A histidine in a loop, just ahead of a helix, marked the binding site on the target, a flavoprotein domain-containing protein from Micromonosporaceae. Against this site, a 73-residue minibinder was varied one mutant at a time, each mutant being built on the best design so far and compared with it. All structures and effects on binding described here came from computer prediction, and none was measured in a laboratory.

Target sequence: MSHPSNTKNLCVVVCGAGPAPHVATLVSLAQADGWTVRLIATPAGLEMIDTAALEQQSGAPIRAHFQQAGTPRLRSSATADALIVAPATYNTINKLALGVNDTYALNVIAESIGYGTPVSILPFVNSALAARRPFERAVAALRDEGVQIIYGPGQWVAHPRGTGGQHLATFPWRAALAAVTPQ

Starting binder sequence: MSEEEEKKEKKKRELKKFKRDLKDFLKIATDVGSKIAATGGKGFTPEEIANYLAFVAANTKVYAGYLARILSL

A model of the two together, with the target as the first chain:
Amino acid sequence: MSHPSNTKNLCVVVCGAGPAPHVATLVSLAQADGWTVRLIATPAGLEMIDTAALEQQSGAPIRAHFQQAGTPRLRSSATADALIVAPATYNTINKLALGVNDTYALNVIAESIGYGTPVSILPFVNSALAARRPFERAVAALRDEGVQIIYGPGQWVAHPRGTGGQHLATFPWRAALAAVTPQ
Amino acid sequence: MSEEEEKKEKKKRELKKFKRDLKDFLKIATDVGSKIAATGGKGFTPEEIANYLAFVAANTKVYAGYLARILSL
Repeated sequence: MSHPSNTKNLCVVVCGAGPAPHVATLVSLAQADGWTVRLIATPAGLEMIDTAALEQQSGAPIRAHFQQAGTPRLRSSATADALIVAPATYNTINKLALGVNDTYALNVIAESIGYGTPVSILPFVNSALAARRPFERAVAALRDEGVQIIYGPGQWVAHPRGTGGQHLATFPWRAALAAVTPQ
Repeated sequence: MSEEEEKKEKKKRELKKFKRDLKDFLKIATDVGSKIAATGGKGFTPEEIANYLAFVAANTKVYAGYLARILSL
């Protein structure tokens, strides 16, 4: 534990993929490990989450948009000790790899990578989208920048359609958290 | 609209959202839990079972807390 608060500050970016309604699982796991959690949502992620319940759980407001006074307030992201993008969409991963920062969430992730903050990404992408070359290139590019992407053989693979809630209920939130936890 | 009417409408809106979200969560939790119970966990790795338990525990606690807040409106 380090000054100033003797706590670990985690930023969680939730995108608009199927596990988004259950991001409380990651918040709970992180809090059990001593993290103070702040949530950011993409516009699509915001539509899928229970903001009142998650704000009660985390103790902080959820942000989805740039601050009123213009350009993003980077102070909270700059003070995070780690960042997790979970669930992450095909769209978010591709935009991030291309340097497209057209939402508050993308800007925060991009700046965290640039600051050298530990970042993990846990995709939830169907097999058809995962098979596209842009996705493969995006994953490779982000890994080259030091981003831990919880995806591929032996980790977490694209989901077959029609598996119901099994992939949602067993989504590996803990693996994303482990990837940003110092050894 | 009066302050009392706004509070009543907020409570109705929050409760409707709560019930919808709880229903969706319980369907997923029950479907997967029934498979685990029926098979003794066959077809699930230990990691998948751990993830399932974390999913149930965390979201149950969150919804219980949320309902308590709604009831205090």

In the starting model, the binder's second helix supplied most of the interface, running past the target's His22, Thr25, Leu29, Ala169 and Thr170. The first helix and the connecting loop added contacts with the target's Gln166 and Ala169.

## Mutant 1: positions 25 and 55

The model suggested that changing phenylalanine 25 to methionine and phenylalanine 55 to valine left affinity far lower than before. The binder's Phe55 had rested against the target's His22 and Ala169, while Phe25 only grazed His22. After the replacements, the binder could no longer be placed reliably on the target. Valine was probably too short to span the two target segments as the ring had, although the loss could not be assigned to either replacement alone. The starting design was kept.

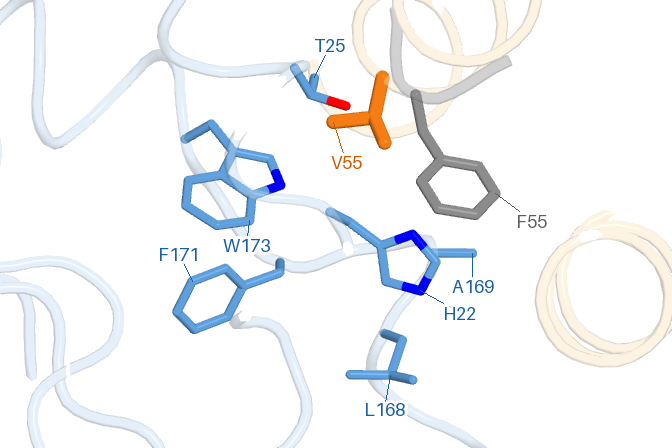
Phenylalanine 55 to valine, with the old side chain in gray, the new one in orange and target residues, including His22 and Ala169, in blue. These views use one predicted model apiece and draw its polar contacts as dashes; the description keeps to bonds found in a majority of the models.

## Mutant 2: position 65

The glycine 65 to isoleucine mutant looked, in the prediction, like a far worse binder than the starting design, and it was dropped. Gly65, in the binder's second helix, had made no lasting contact with the target, and the mutant had no well-defined binding position. The contacts did not explain the loss.

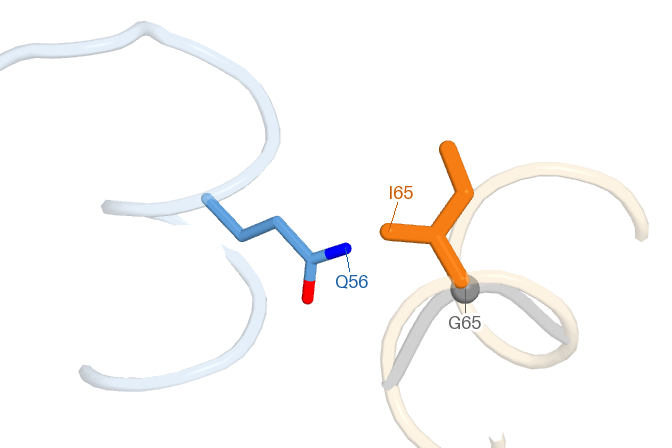
Glycine 65 to isoleucine, overlaid on the earlier design's pose near the target's Gln56.

## Mutant 3: position 51

With asparagine 51 changed to tyrosine, the binder was expected to bind far less avidly. Asn51, in the second helix, had lain against the target's Thr170 and formed a hydrogen bond to its backbone. With tyrosine, no dependable complex emerged. A hydrogen bond to the backbone demands a precise distance and angle, which the much longer side chain probably could not reproduce. Asparagine stayed.

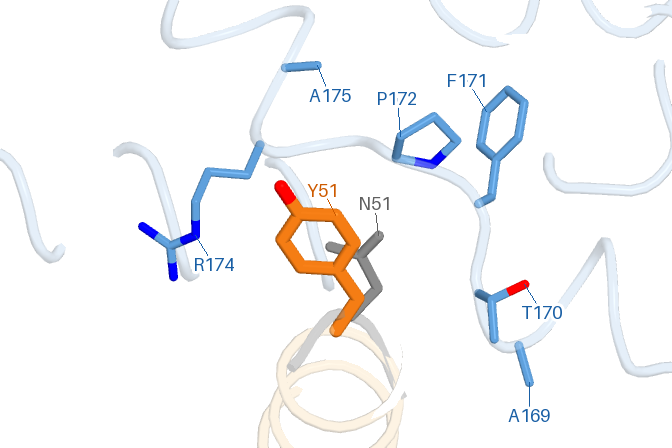
Asparagine 51 to tyrosine, overlaid on the earlier design's pose beside the target's Thr170, Phe171 and Pro172.

## Mutant 4: positions 54 and 58

According to the model, changing alanine 54 to histidine and alanine 58 to aspartate lowered affinity sharply. These alanines lay one turn apart on the second helix, Ala54 against the target's Leu29 and Ala58 against its Thr25. The mutant found no convincing fit. Alanine lets helices approach closely, so added bulk or a partly buried charge may have interfered, though neither replacement was tested alone. Both were discarded.

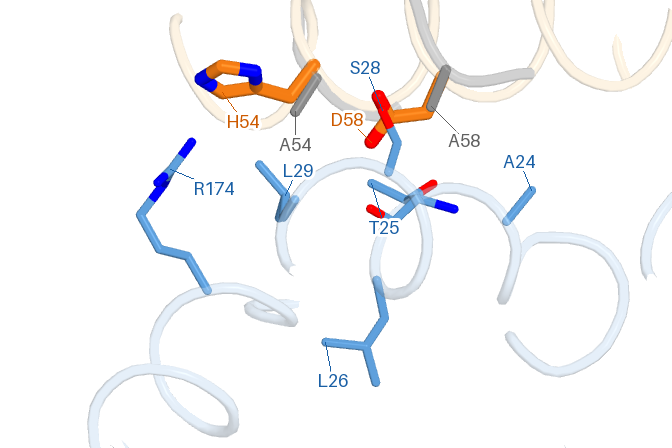
Alanine 54 to histidine and alanine 58 to aspartate, overlaid on the earlier design's pose near the target's Thr25, Ser28 and Leu29.

## Mutant 5: position 51

The asparagine 51 to phenylalanine mutant was modelled as a much worse binder than the starting design, which was retained. Where asparagine had bonded to the backbone of the target's Thr170, phenylalanine offered no polar group, and the binder's placement became uncertain. As with tyrosine, a large ring seemed a poor substitute for a small amide.

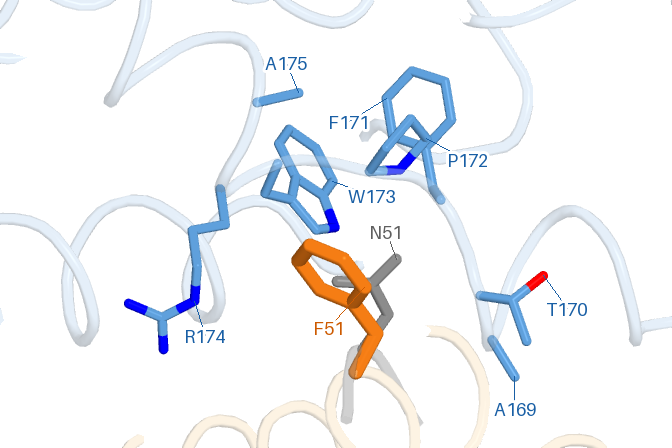
Asparagine 51 to phenylalanine, overlaid on the earlier design's pose with the target's Ala169 through Ala175.

## Mutant 6: positions 48, 58 and 65

With glutamate 48 changed to leucine, alanine 58 to threonine and glycine 65 to serine, the binder was predicted to hold the target far less avidly. Glu48 had touched the target's Thr170 and Ala58 its Thr25, while Gly65 had no regular partner. The mutant gave no trustworthy arrangement to inspect. A branched threonine might have crowded Thr25, but any of the three replacements could have contributed, and none was kept.

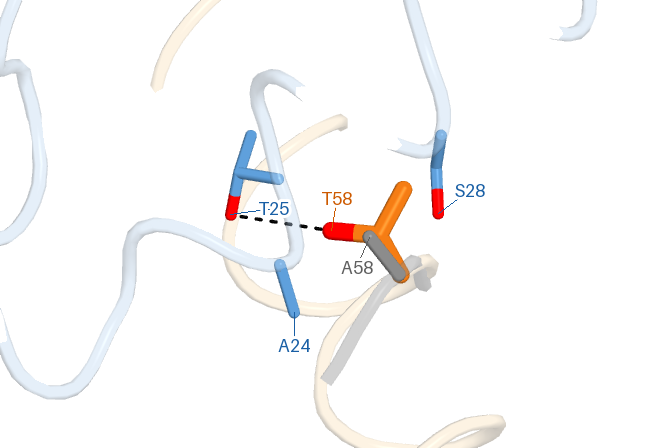
Alanine 58 to threonine, with the target's Ala24, Thr25 and Ser28.

## Mutant 7: position 51

The model indicated that changing asparagine 51 to threonine left affinity much lower. The contact with the target's Thr170 gave way to an ill-defined complex, and the mutant was set aside. Because threonine is small and polar, bulk alone could not account for the results at this position. More likely, the hydrogen bond depended on the particular reach and geometry of asparagine's amide.

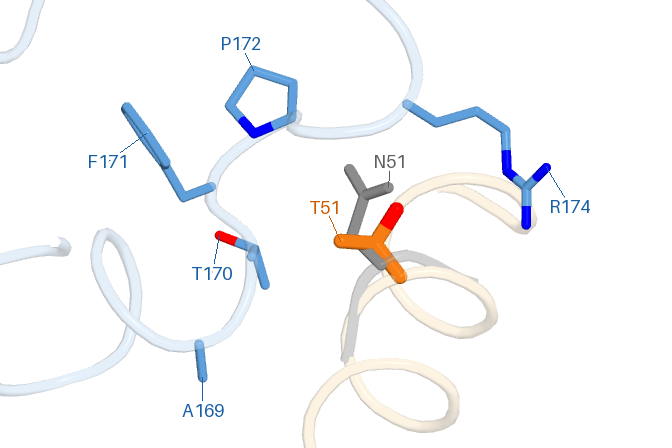
Asparagine 51 to threonine, overlaid on the earlier design's pose near the target's Thr170, Phe171 and Pro172.

## Mutant 8: positions 35, 44 and 51

The mutant combining lysine 35 to threonine, phenylalanine 44 to threonine and asparagine 51 to aspartate looked like a far weaker binder in the model. Lys35, on the first helix, had brushed the target's Gln166, and Phe44, in the loop, had leaned on it. No reliable binding position remained. Aspartate resembles asparagine in shape, but its charged side chain cannot donate a hydrogen bond, which may have mattered at the backbone of the target's Thr170. Losing the loop's ring was another plausible cause. All three replacements were dropped.

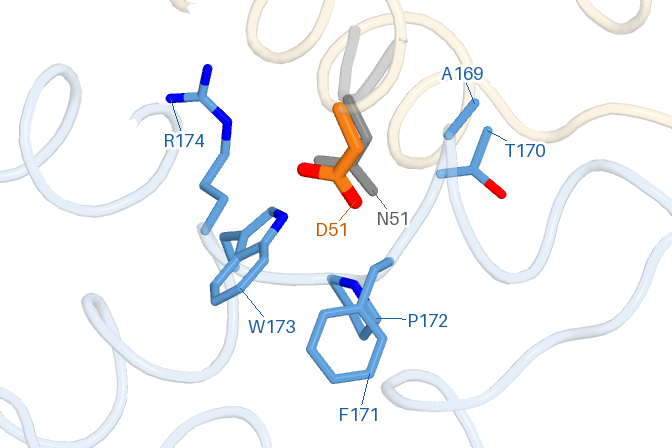
Asparagine 51 to aspartate, with the target's Ala169 through Arg174.

## Mutant 9: position 48

With glutamate 48 changed to tyrosine, the binder was computed to bind much less avidly. Glu48, early in the second helix, had sat against the target's Thr170, whereas the mutant did not settle into a clear position. A rigid ring may have fitted poorly where a slender, flexible side chain had lain. The starting design remained the best so far.

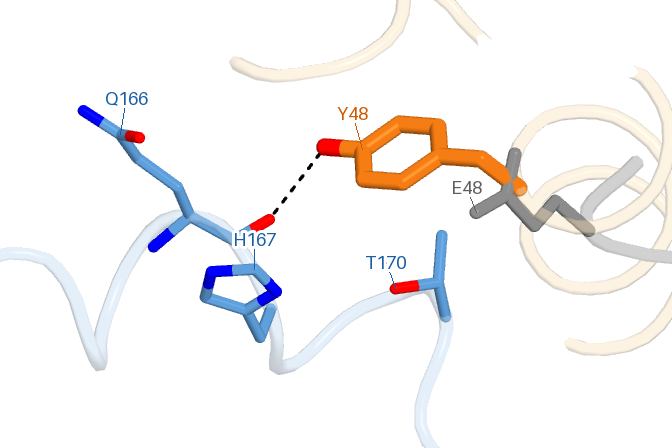
Glutamate 48 to tyrosine, with the target's Gln166, His167 and Thr170.

## Mutant 10: positions 48 and 66

The model suggested that changing glutamate 48 to glutamine and tyrosine 66 to arginine raised affinity. Gln48, similar in shape to glutamate but uncharged, preserved the contact with the target's Thr170. Near the other end of the helix, Tyr66 had hardly reached the target's Asp50, whereas Arg66 formed a salt bridge with it. The binder's Arg69 also gained a hydrogen bond to the target's Gln56. Pairing opposite charges was a plausible source of the gain, although the two replacements were not separated. This became the best design so far.

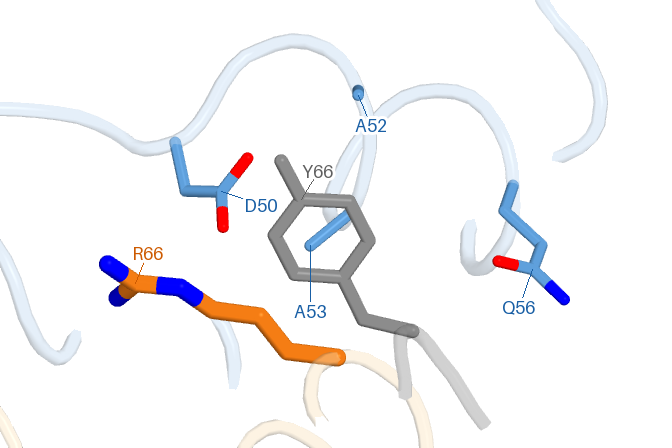
Tyrosine 66 to arginine, with the target's Asp50, Ala52, Ala53 and Gln56.

## Mutant 11: position 64

The alanine 64 to serine mutant was predicted to bind about as well as the best design so far. Neither side chain made a persistent contact with the target, so the added hydroxyl presumably had no partner across the interface. Alanine was retained.

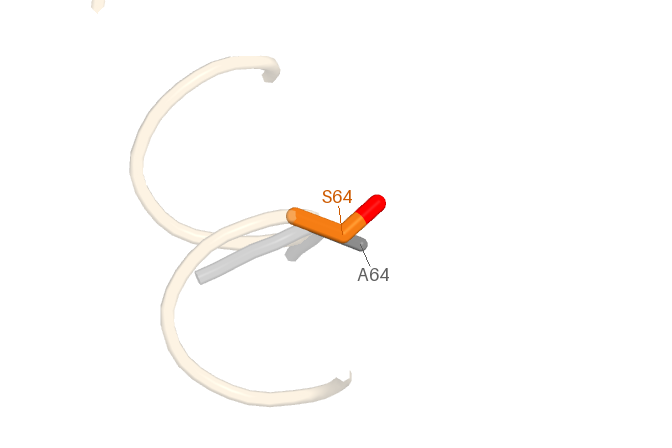
Alanine 64 to serine, with no target residue close enough to be drawn.

## Mutant 12: position 54

With alanine 54 changed to glutamine, the binder was expected to bind much as before. Glutamine lay against the target's Leu29, as alanine had. Elsewhere, the binder's Arg66 picked up a contact with the target's Ala53, while Arg69 lost its hydrogen bond to the target's Gln56. Position 54 apparently had room for a longer, flexible side chain but drew no benefit from it, and the replacement was not carried forward.

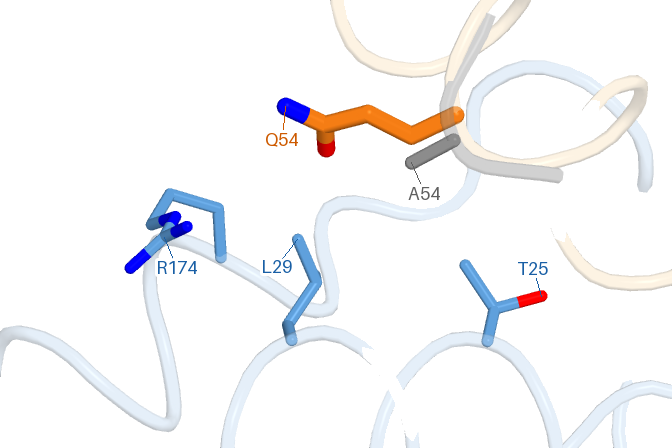
Alanine 54 to glutamine, with the target's Thr25, Leu29 and Arg174.

## Mutant 13: positions 52, 58 and 59

In the model, changing tyrosine 52 to phenylalanine, alanine 58 to glycine and asparagine 59 to methionine left affinity far lower. Phe52 kept tyrosine's contact with the target's Ala169. Met59 still lay against the target's His22 but lacked asparagine's hydrogen bond to Thr25, and Gly58 scarcely reached that same threonine. New contacts from the binder's Val62 to the target's Ala24, and from Arg69 to the target's Ala53, did not compensate. Glycine removes a packing methyl group and tends to destabilize helices, which made it a reasonable suspect, though an unproven one. The mutant was discarded.

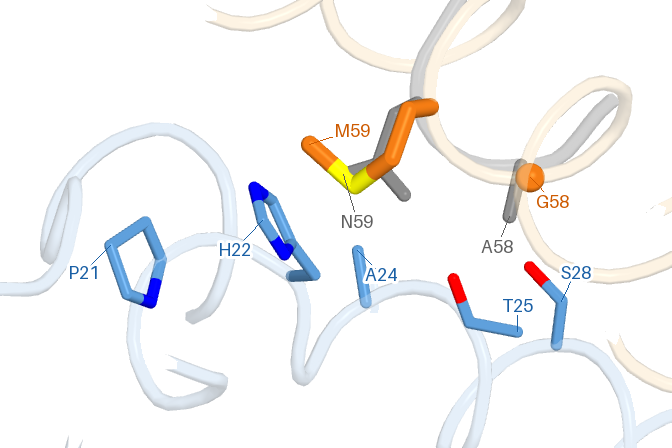
Asparagine 59 to methionine and alanine 58 to glycine, with target residues including His22, Ala24 and Thr25.

## Mutant 14: positions 52, 59 and 65

The mutant combining tyrosine 52 to phenylalanine, asparagine 59 to methionine and glycine 65 to isoleucine looked, by prediction, like a better binder than the best design so far. Phe52 again met the target's Ala169, Met59 met His22 without the old bond to Thr25, and Ile65 lightly touched Gln56. Elsewhere, the binder's Phe44 reached the target's Thr170, its Glu47 formed a salt bridge with Arg174, and its Asn51 bonded to the backbone of Trp173. The binder's Ile28 lost contact with the target's Leu168, and Arg69 lost its bond to Gln56. All three replacements were carried forward.

The comparison with mutant 13 suggested that Ala58 was worth keeping, but the two also differed at position 65. Moreover, Ile65 alone had been strongly unfavorable in the starting design, so its effect seemed to depend on the surrounding sequence.

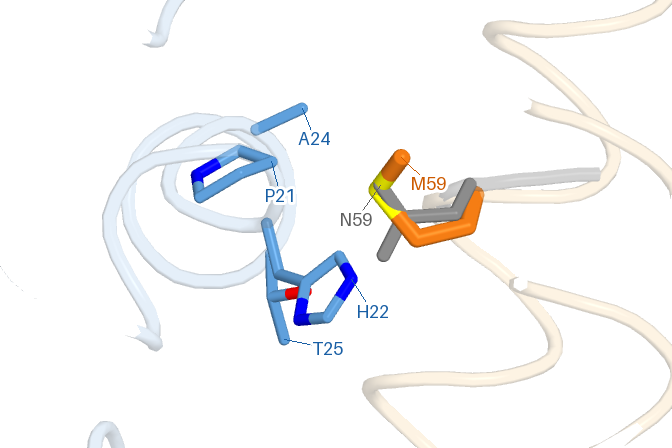
Asparagine 59 to methionine, with the target's Pro21, His22, Ala24 and Thr25.

## Mutant 15: position 62

With valine 62 changed to phenylalanine, the binder was predicted to bind more avidly. Valine had only skimmed the target's Ala24 and Ala53, whereas the ring settled against both and reached Leu54. It probably covered a nonpolar patch that valine was too short to fill. The binder's Asn51 regained its bond to the backbone of the target's Thr170, and Arg69 met the target's Ala52.

There were apparent costs as well. The binder's Glu14 came close to the like-charged Asp50 of the target, Glu47 and Ala50 lost their contacts with the target's Arg174, and Asn51 no longer touched its Phe171. Even so, this single replacement gave the new best design so far.

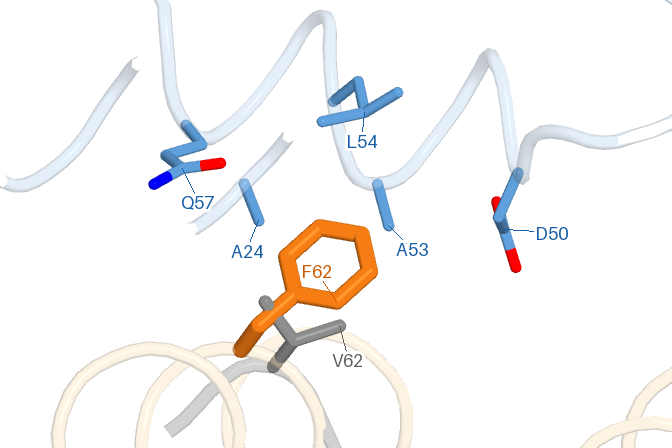
Valine 62 to phenylalanine, with target residues including Ala24, Ala53 and Leu54.

## Mutant 16: position 44

The model suggested that changing phenylalanine 44 to serine reduced affinity greatly. From the binder's loop, the ring had covered the target's Gln166 and Thr170, and with serine the complex was no longer well defined. The small polar side chain probably could not replace that packing, and may also have left the loop less ordered. Phenylalanine was kept.

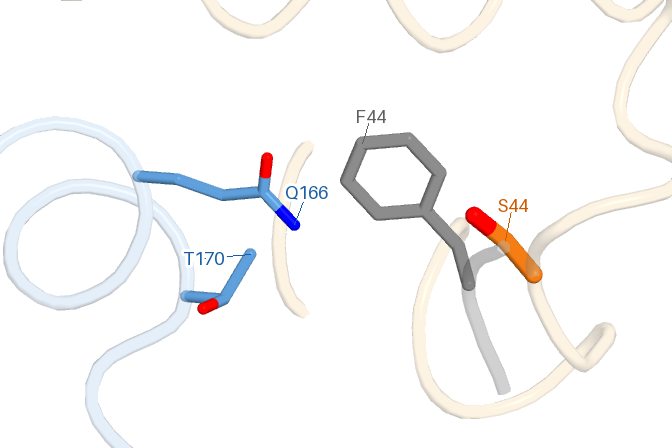
Phenylalanine 44 to serine, overlaid on the earlier design's pose beside the target's Gln166 and Thr170.

## The resulting design

The best design overall was mutant 15, which had a confidently modelled interface and was predicted to bind far better than the starting design. It carried glutamate 48 to glutamine, tyrosine 52 to phenylalanine, asparagine 59 to methionine, valine 62 to phenylalanine, glycine 65 to isoleucine and tyrosine 66 to arginine.

Final binder sequence: MSEEEEKKEKKKRELKKFKRDLKDFLKIATDVGSKIAATGGKGFTPEQIANFLAFVAAMTKFYAIRLARILSL

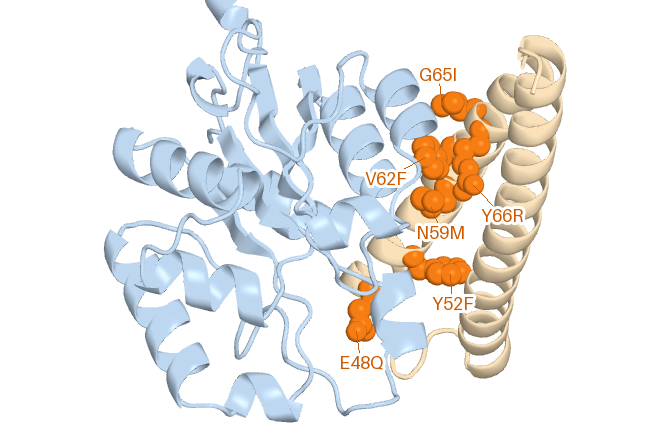
The whole final complex, with the target in pale blue, the binder in pale orange and the side chains that differ from the start as orange spheres.

## What the predictions favored

The favored interface ran along the binder's second helix, supported by Ile28, Val32 and Lys35 of the first helix around the target's Gln166 and Ala169. Single replacements gave the clearest preferences: asparagine at binder position 51 for bonding to the target's backbone at Thr170, a phenylalanine ring at 44 over Gln166 and Thr170, and another at 62 against Ala24, Ala53 and Leu54.

Combined replacements pointed, less directly, to a ring at binder position 55 between the target's His22 and Ala169, alanine at 58 against Thr25, and a positive charge at 66 opposite Asp50. The binder's Gln48, Phe52, Met59 and Ile65 belonged to favorable combinations, though none showed a benefit in isolation. Glutamine at 54 and serine at 64 made little difference.

The predictions disfavored every substitute tried for the binder's Asn51, small polar residues at 44, tyrosine at 48, isoleucine at 65 on its own in the starting design, and every combination that altered Phe55 or Ala58. They favored preserving these close fits while extending nonpolar packing and complementary charge toward the target's Asp50 to Leu54 segment.